Editing a minibinder against the CHD9 chromo domain

Target, the chromo domain of human chromodomain-helicase-DNA-binding protein 9: VEVDRVLEVSFCEDKDTGEPVIYYLVKWCSLPYEDSTWELKEDVDLAKIEEFEQLQASRPDTRRLDR

Starting binder, 94 residues: QHLHLPGNFIVVIILDSKKEADELLKLIKENGIEVVPFRAFPVKGPPKGKRIAEIYFKRDDEIKNQLIDILENFGYSSDIELEEDGLHIIAARQ

Folding the sequences together gives this model.
């Protein structure tokens, strides 16, 4: 099963080493969104990551929330 | 010109918590949208706490636009992707 697209990113800590790691939420080809999984950055096609990052960068920044 | 949308619309929302999912569902209902089931399920594996909410409905551009508008006011931006099985609207926190 191949990666369809990346839906989200999360920054976690490696359980064994305590070092930061990057996970991507992956939508799989031919599987429903319910079967999406978090995958390590190194396990995800770079092209899919770049597509996700380009979409994130183009998101409108029209709302500002001050606390 | 063949710019007709497919017969199914799927809104997928990547949420940070169950609390956000519950708040979003309440907001959607307050705006009178009760046509489709709201399904929210936890994402398996680390990191934990994230949920994917899915709203599946037959083509209705008014509901689609209302949902996008609600999501933007909730702090979520959306991308639209046309697939063979339907129009997919992917929303995540701005």
């Amino acid at each position: 099963v191949e990666v369809d697209r990346v839906l989200e990113v999360s920054f976690c800590e490696d359980k064994d080493t305590g070092e930061p790691v990057i996970y991507y939420l992956v939508k799989w080809c031919s599987l429903p969104y319910e079967d999406s999984t978090w995958e390590l950055k190194e396990d995800v096609d770079l092209a899919k990551i770049e597509e996700f990052e380009q979409l994130q960068a183009s998101r409108p920044d029209t709302r500002r929330l001050d606390r | 010109q063949h710019l007709h949308l497919p017969g199914n619309f799927i809104v997928v929302i990547i949420l940070d918590s169950k609390k956000e999912a519950d708040e979003l569902l309440k907001l959607i209902k307050e705006n009178g949208i009760e046509v489709v089931p709201f399904r929210a399920f936890p994402v398996k594996g680390p990191p934990k706490g994230k949920r994917i909410a899915e709203i599946y409905f037959k083509r209705d551009d008014e509901i689609k636009n209302q949902l996008i508008d609600i999501l933007e006011n909730f702090g979520y931006s959306s991308d639209i992707e046309l697939e063979e099985d339907g129009l997919h609207i992917i929303a995540a926190r701005q």

The site on the target included strand residues Arg5, Leu7, Tyr23, Leu25 and Trp38, a loop carrying Tyr33, Glu34 and Asp35, and a partly helical stretch from Leu55 to Leu65. All structures and binding effects here came from computation, not measurement. Each set of edits was made to the best binder so far, called the working design.

1. H2L+V12I+S77D+L87K changed loop and strand positions of the starting binder, which had no reliable placement on the target and so no contacts to read. The design probably ranked worse, and the edits were dropped. Its placement was also uncertain, leaving no structural explanation.

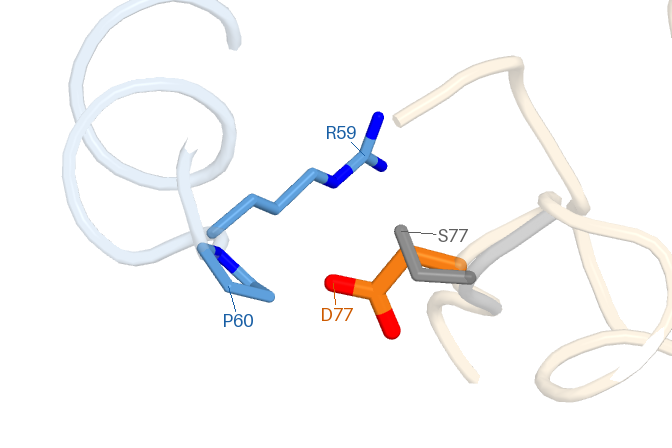
S77D near target Arg59 and Pro60, with the old side chain gray, the new one orange and target residues blue. Here and below, any dashes link polar atoms that lie close in one sampled model; the text counts only contacts that most of the models share.

2. P47I+S78D+I80E replaced a loop proline and put two acids into the binder's fourth strand, again with no known contacts to lose. It ranked about the same. The binder still had no settled position, and the start remained the working design.

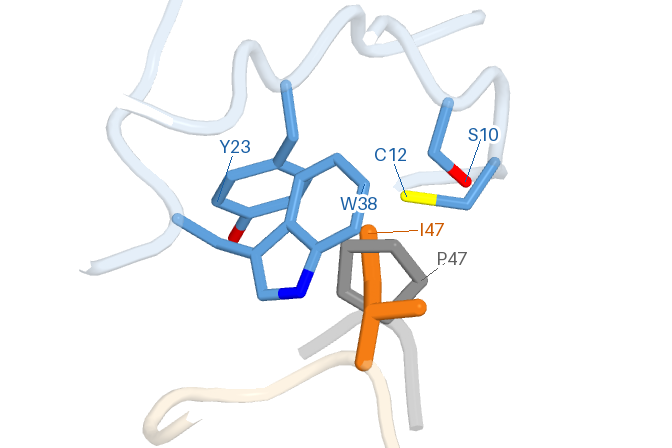
P47I with target Ser10, Cys12, Tyr23 and Trp38.

3. V43I+S77P+L87E enlarged one loop residue, stiffened another and put an acid in the fifth strand, all at positions with unknown contacts. This design probably came out behind in the prediction. It could not be placed with confidence either and was set aside.

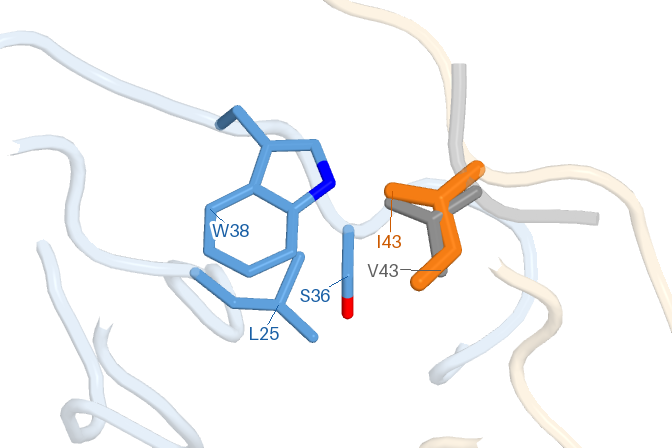
V43I with target Leu25, Ser36 and Trp38.

4. R51Y+I80E removed a positive charge from the still unplaced binder's third strand and added a negative one to its fourth. It ranked better and became the working design. An interface could now be read, but neither new residue touched the target consistently. The effect may have been indirect, through fold or overall charge, and neither edit could be credited alone.

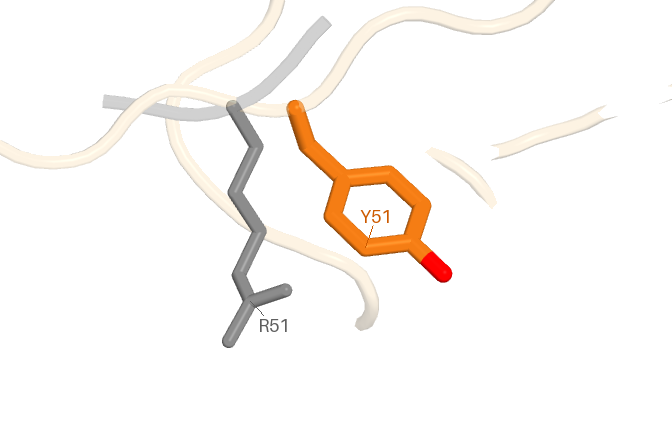
R51Y, with no target residue close enough to draw.

5. P47F+K48Y+S77H+E81Q changed four interface residues. Binder Pro47 had rested against target Cys12, Tyr23 and Trp38, and the binder's Lys48 backbone had hydrogen-bonded to that tryptophan. Binder Ser77 had touched target Arg59, while binder Glu81 had formed a salt bridge with target Arg5. The design ranked worse and was dropped. The new Phe47 lost target Trp38, although Tyr48, His77 and Gln81 all made hydrogen bonds to the target. Target Arg5 lost its salt bridges to binder positions 79 and 81, which may have outweighed those gains.

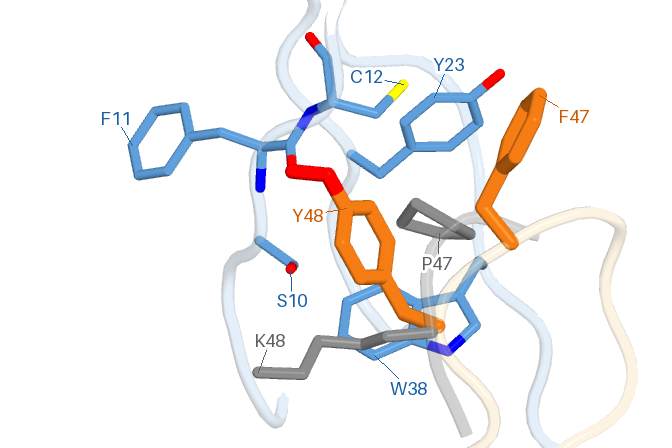
K48Y and P47F with target Ser10, Phe11, Cys12, Tyr23 and Trp38.

6. I14N+P47I+I90V altered the same proline along with two binder strand residues, Ile14 against target Leu7 and Ile90 against target Arg5. It came out far behind in the prediction and was discarded. The binder no longer had a dependable placement. Putting a polar asparagine against a leucine was a plausible cause, though shortening binder Ile90 could also have contributed.

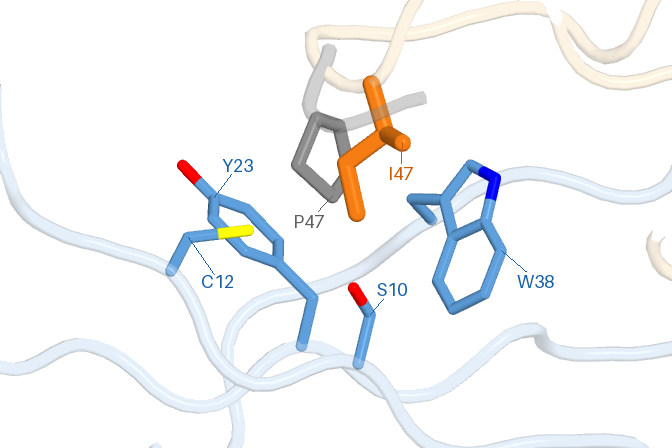
P47I beside target Ser10, Cys12, Tyr23 and Trp38.

7. In V12I+K26E+V43I+S77A, binder Val12 had touched target Tyr33, binder Val43 had grazed target Leu25, Ser36 and Trp38, and binder Ser77 had met target Arg59. Binder Lys26 had no lasting contact. The ranking was essentially unchanged, so the working design stayed. The new Ile12 and Ala77 kept the same partners, Glu26 found none, and Ile43 still only brushed the target, which fitted a neutral result.

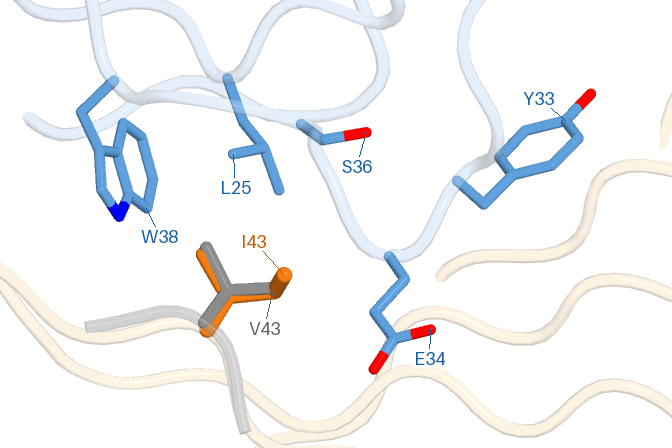
V43I with target Leu25, Tyr33, Glu34, Ser36 and Trp38.

8. V43I+P47I+S77P+L82V edited the binder loop facing target Tyr23, Leu25 and Trp38, the serine beside target Arg59, and a leucine with no regular contact. It came out ahead in the prediction, and all four edits were carried forward. Binder Ile43 now packed against target Leu25 and Trp38, binder Ile47 added target Ser10, and binder Pro77 reached target Pro60 as well as Arg59. Fuller nonpolar packing and a stiffer loop may have outweighed the lost backbone hydrogen bond from binder Lys48.

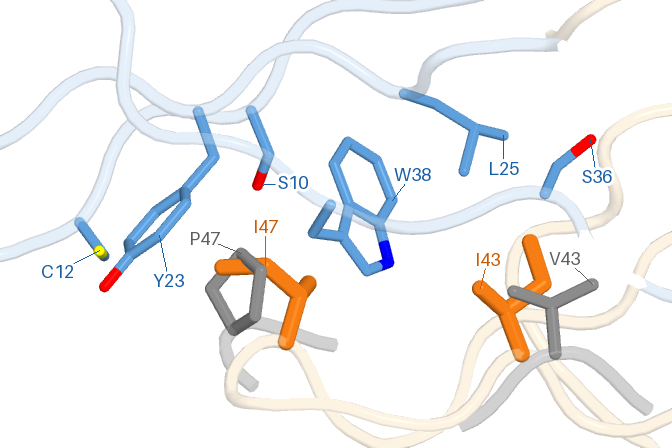
P47I and V43I with target Ser10, Cys12, Tyr23, Leu25 and Trp38.

9. K50F+H88M+Q94D touched separate parts of the interface. Binder Lys50 had lain against target Trp38, binder His88 had hydrogen-bonded to target Tyr33, and binder Gln94 had bonded to the target backbone at Pro60, Thr62 and Arg63. The design ranked far worse and was rejected. No reliable placement remained. Methionine cannot reproduce histidine's hydrogen bonding, and aspartate lacks glutamine's donor group, so lost polar anchors were a likely cause.

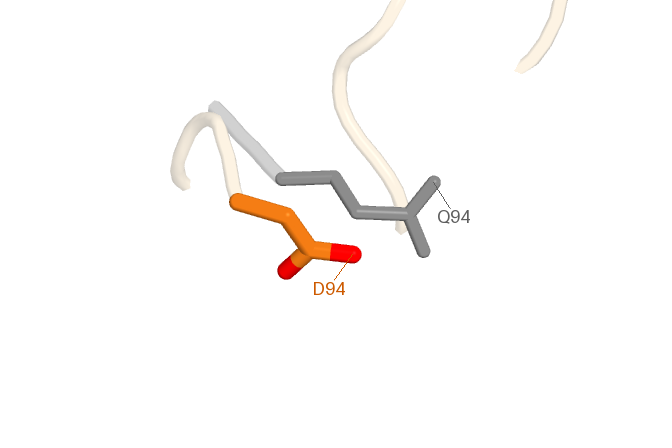
Q94D, with the old binder laid onto the new pose and no target residue close enough to draw.

10. S78D+H88L replaced a serine that had skimmed target Arg59 and Pro60, and the histidine bonded to target Tyr33. The prediction put it far behind, and it was not kept. Binder Asp78 made no stable contact, while binder Leu88 lay against target Arg5 and Tyr33 without the hydrogen bond. Packing alone seemed a poor substitute there, though the acid may have shared the blame.

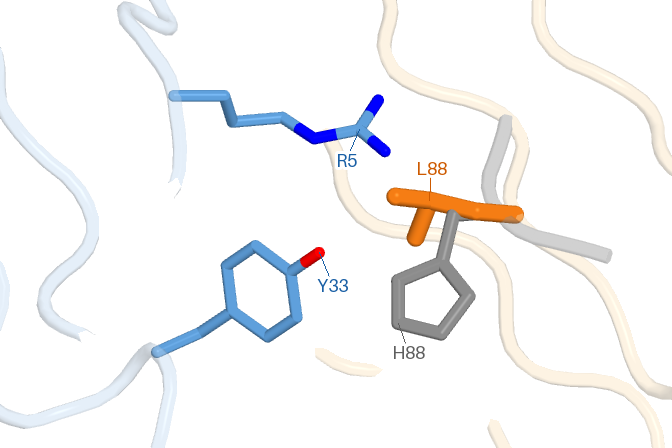
H88L with target Arg5 and Tyr33.

11. I43V+I47P+P77S+E80I restored four starting residues. Binder Ile43 and Ile47 had covered the patch around target Trp38, binder Pro77 had met target Arg59 and Pro60, and binder Glu80 had just reached target Leu55. The reversal ranked worse and was dropped. Binder Val43 and Ser77 made only glancing contact, Ile80 made none, and Pro47 lost target Ser10. Looser packing was the likely cost, despite the return of the backbone hydrogen bond from binder Lys48.

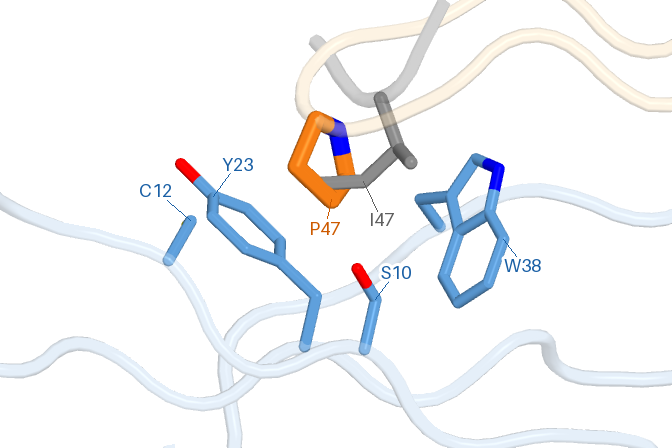
I47P with target Ser10, Cys12, Tyr23 and Trp38.

12. V12I+I47P changed the valine on target Tyr33 and the isoleucine on target Ser10, Cys12, Tyr23 and Trp38. It came out about level, leaving the working design in place. Both new residues kept those partners, and binder Pro47 added a backbone hydrogen bond to target Trp38. In this setting, either proline or isoleucine appeared to suit position 47.

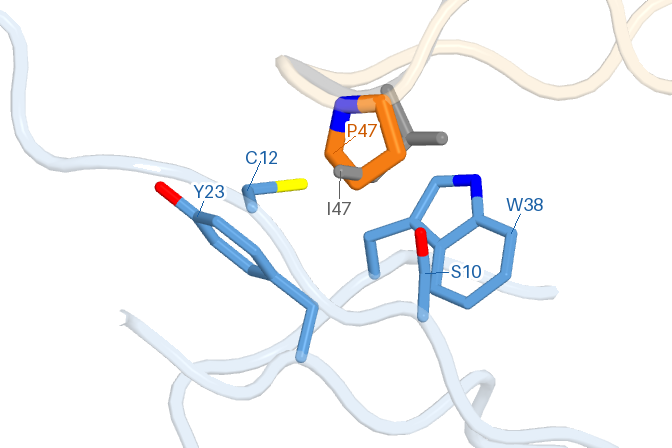
I47P beside target Ser10, Cys12, Tyr23 and Trp38.

13. V12I+I68F+I90V paired the same edit at position 12 with changes to binder Ile68, a helix residue without steady contact, and binder Ile90, which had packed against target Leu7 and Tyr33 and made a backbone hydrogen bond to target Arg59. It ranked far worse and was discarded. The new Val90 only grazed target Arg5 and Arg59, while Ile12 kept its partner and Phe68 had none. As in design 6, shortening position 90 was a suspect, but the bulky phenylalanine could also have disturbed the fold.

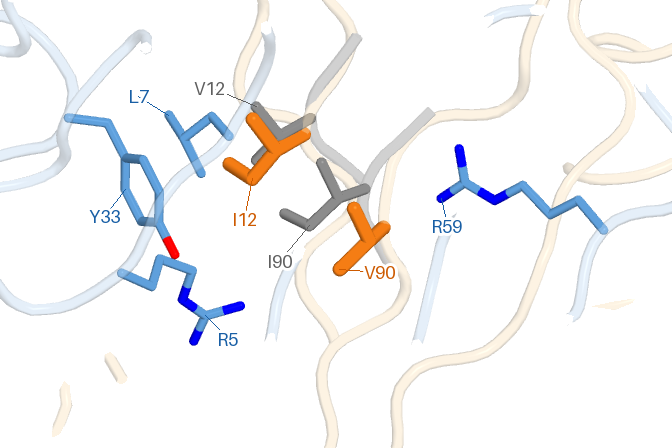
I90V and V12I with target Arg5, Leu7, Tyr33 and Arg59.

14. I13A+P77S+D79H replaced a noncontacting isoleucine, the proline on target Arg59 and Pro60, and an aspartate that had formed salt bridges with target Arg5 and Arg59. The ranking hardly moved, and the edits were not kept. Binder His79 retained the aspartate's packing against target Leu55 and Arg59 and hydrogen-bonded to the latter, while binder Ser77 met target Arg59 and Thr62. A negative charge at position 79 therefore seemed dispensable, although new salt bridges to target Arg67 may have compensated.

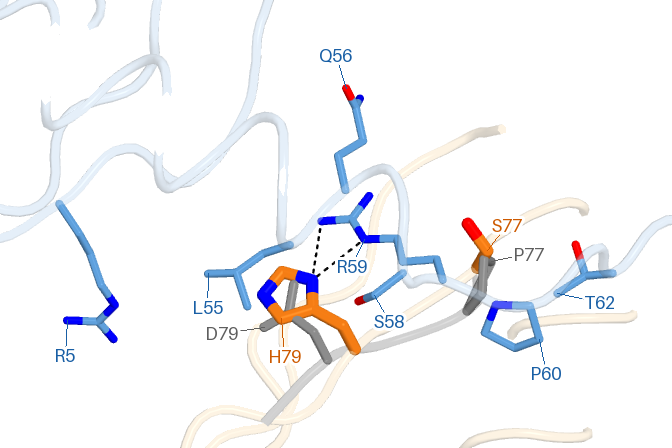
D79H and P77S with target Arg5, Leu55, Arg59, Pro60 and Thr62.

15. H88L+A92S exchanged the histidine on target Tyr33 and an alanine in light contact with target Glu8 and Arg59. This pair came out behind in the prediction and was dropped. Binder Ser92 hydrogen-bonded to both of those neighbors, but binder Leu88 touched only target Arg5. The added bonds apparently did not make up for losing the histidine's hold on the tyrosine.

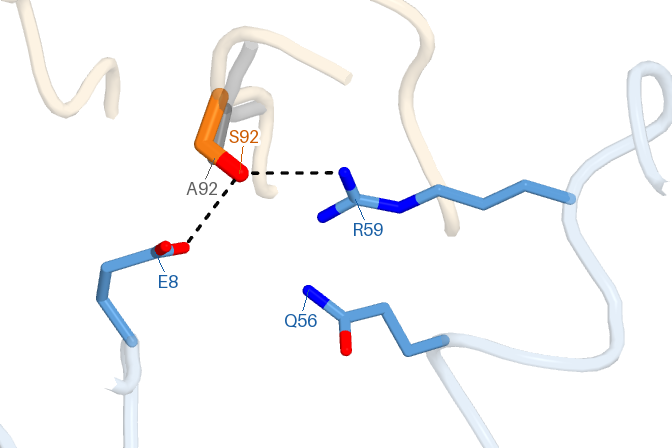
A92S with target Glu8, Gln56 and Arg59.

16. I47P+P77S reverted the loop residues that had covered the patch around target Tyr23 and the target's Arg59 and Pro60. It ranked worse, so the working design stood. Binder Pro47 kept its partners, but binder Ser77 lost target Pro60, and binder Glu72 and Gln94 lost contacts nearby. Each reversion had been tolerated in other company, in designs 12 and 14, so the cost seemed to depend on the combination.

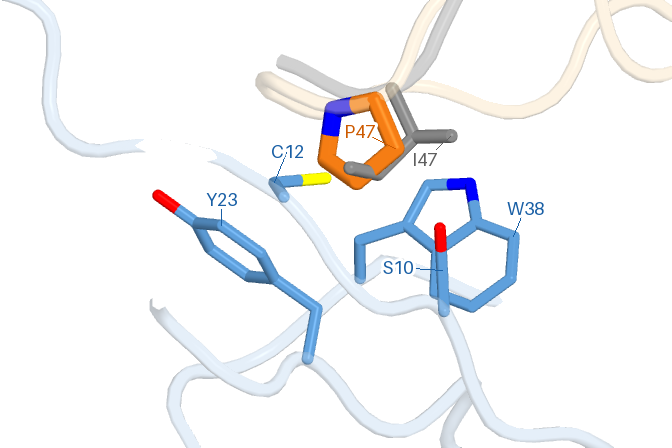
I47P shown with target Ser10, Cys12, Tyr23 and Trp38.

17. I52M+P77F+H88F changed two binder residues that had contacted target Tyr33, plus the proline on target Arg59 and Pro60. The design fell far behind in the prediction and was rejected. Binder Met52 touched target Leu25 and Tyr33, while binder Phe77 made only faint contact. Binder Phe88 packed against target Arg5, Leu7 and Tyr33 without a hydrogen bond. Every replacement of binder His88 had now ranked lower, suggesting that its polar ring mattered, though none was tested alone.

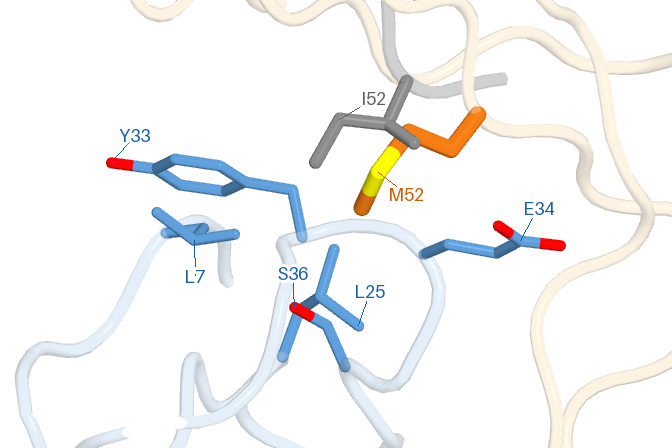
I52M with target Leu7, Leu25, Tyr33, Glu34 and Ser36.

18. V12I+I52M+D79H changed the valine and isoleucine on target Tyr33 and the aspartate paired with target Arg5 and Arg59. It ranked better and became the working design. Binder Ile12 and Met52 stayed on the tyrosine, and binder His79 packed against target Leu55 and hydrogen-bonded to target Arg59. Salt bridges appeared from binder Glu83 to target Arg5 and from binder Lys44 to target Asp35, although binder Gln94 lost some hydrogen bonding. Each edit had already appeared without a gain, so the benefit may have come from a joint adjustment of the fit.

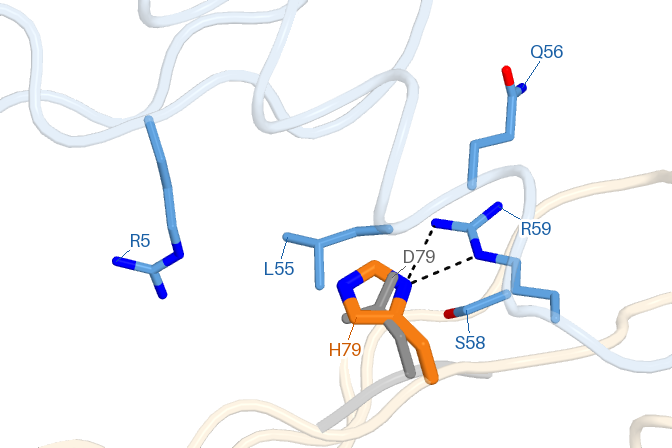
D79H with target Arg5, Leu55, Gln56, Ser58 and Arg59.

The best design overall was design 18: QHLHLPGNFIVIIILDSKKEADELLKLIKENGIEVVPFRAFPIKGPIKGKYMAEIYFKRDDEIKNQLIDILENFGYPSHEEVEEDGLHIIAARQ

It carried V12I+V43I+P47I+R51Y+I52M+S77P+D79H+I80E+L82V and ranked far better than the start, with moderate confidence in its predicted interface.

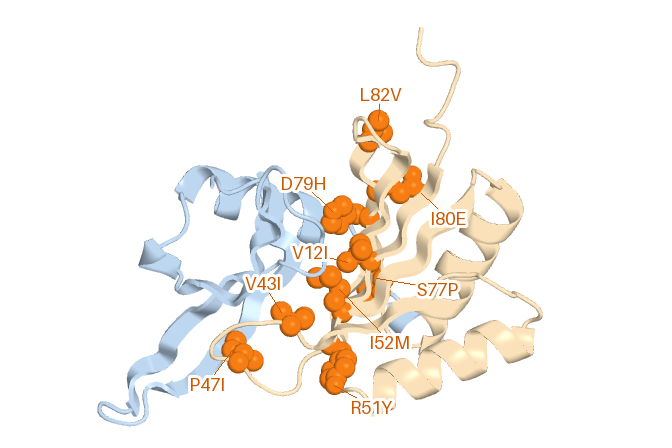
The whole final complex, with the target pale blue, the binder pale orange and side chains that differ from the start as orange spheres.

The predictions favored nonpolar cover for the target's aromatic residues. Binder Ile43 and Ile47 covered the patch around target Tyr23, Leu25 and Trp38, with proline sometimes tolerated at 47. Binder Ile12, Met52 and Ile90 gathered around target Tyr33, where binder His88 supplied both packing and a hydrogen bond, and binder Ile14 lay against target Leu25.

Along the target's helical stretch, they favored binder Pro77 against target Pro60 and Thr62, a polar partner for target Arg59 at binder position 79, and binder Gln94 hydrogen-bonding around target Thr62. Binder Glu81 and Glu83 supplied acids for target Arg5. Binder Tyr51 and Glu80 arrived with the first readable interface, though contacts did not explain their value.

The predictions disfavored designs with nonpolar replacements for binder His88, a shorter side chain at 90, asparagine at 14, aspartate at 78 or 94, or no acid paired with target Arg5. These changes all came with other edits, so each warning remains an inference.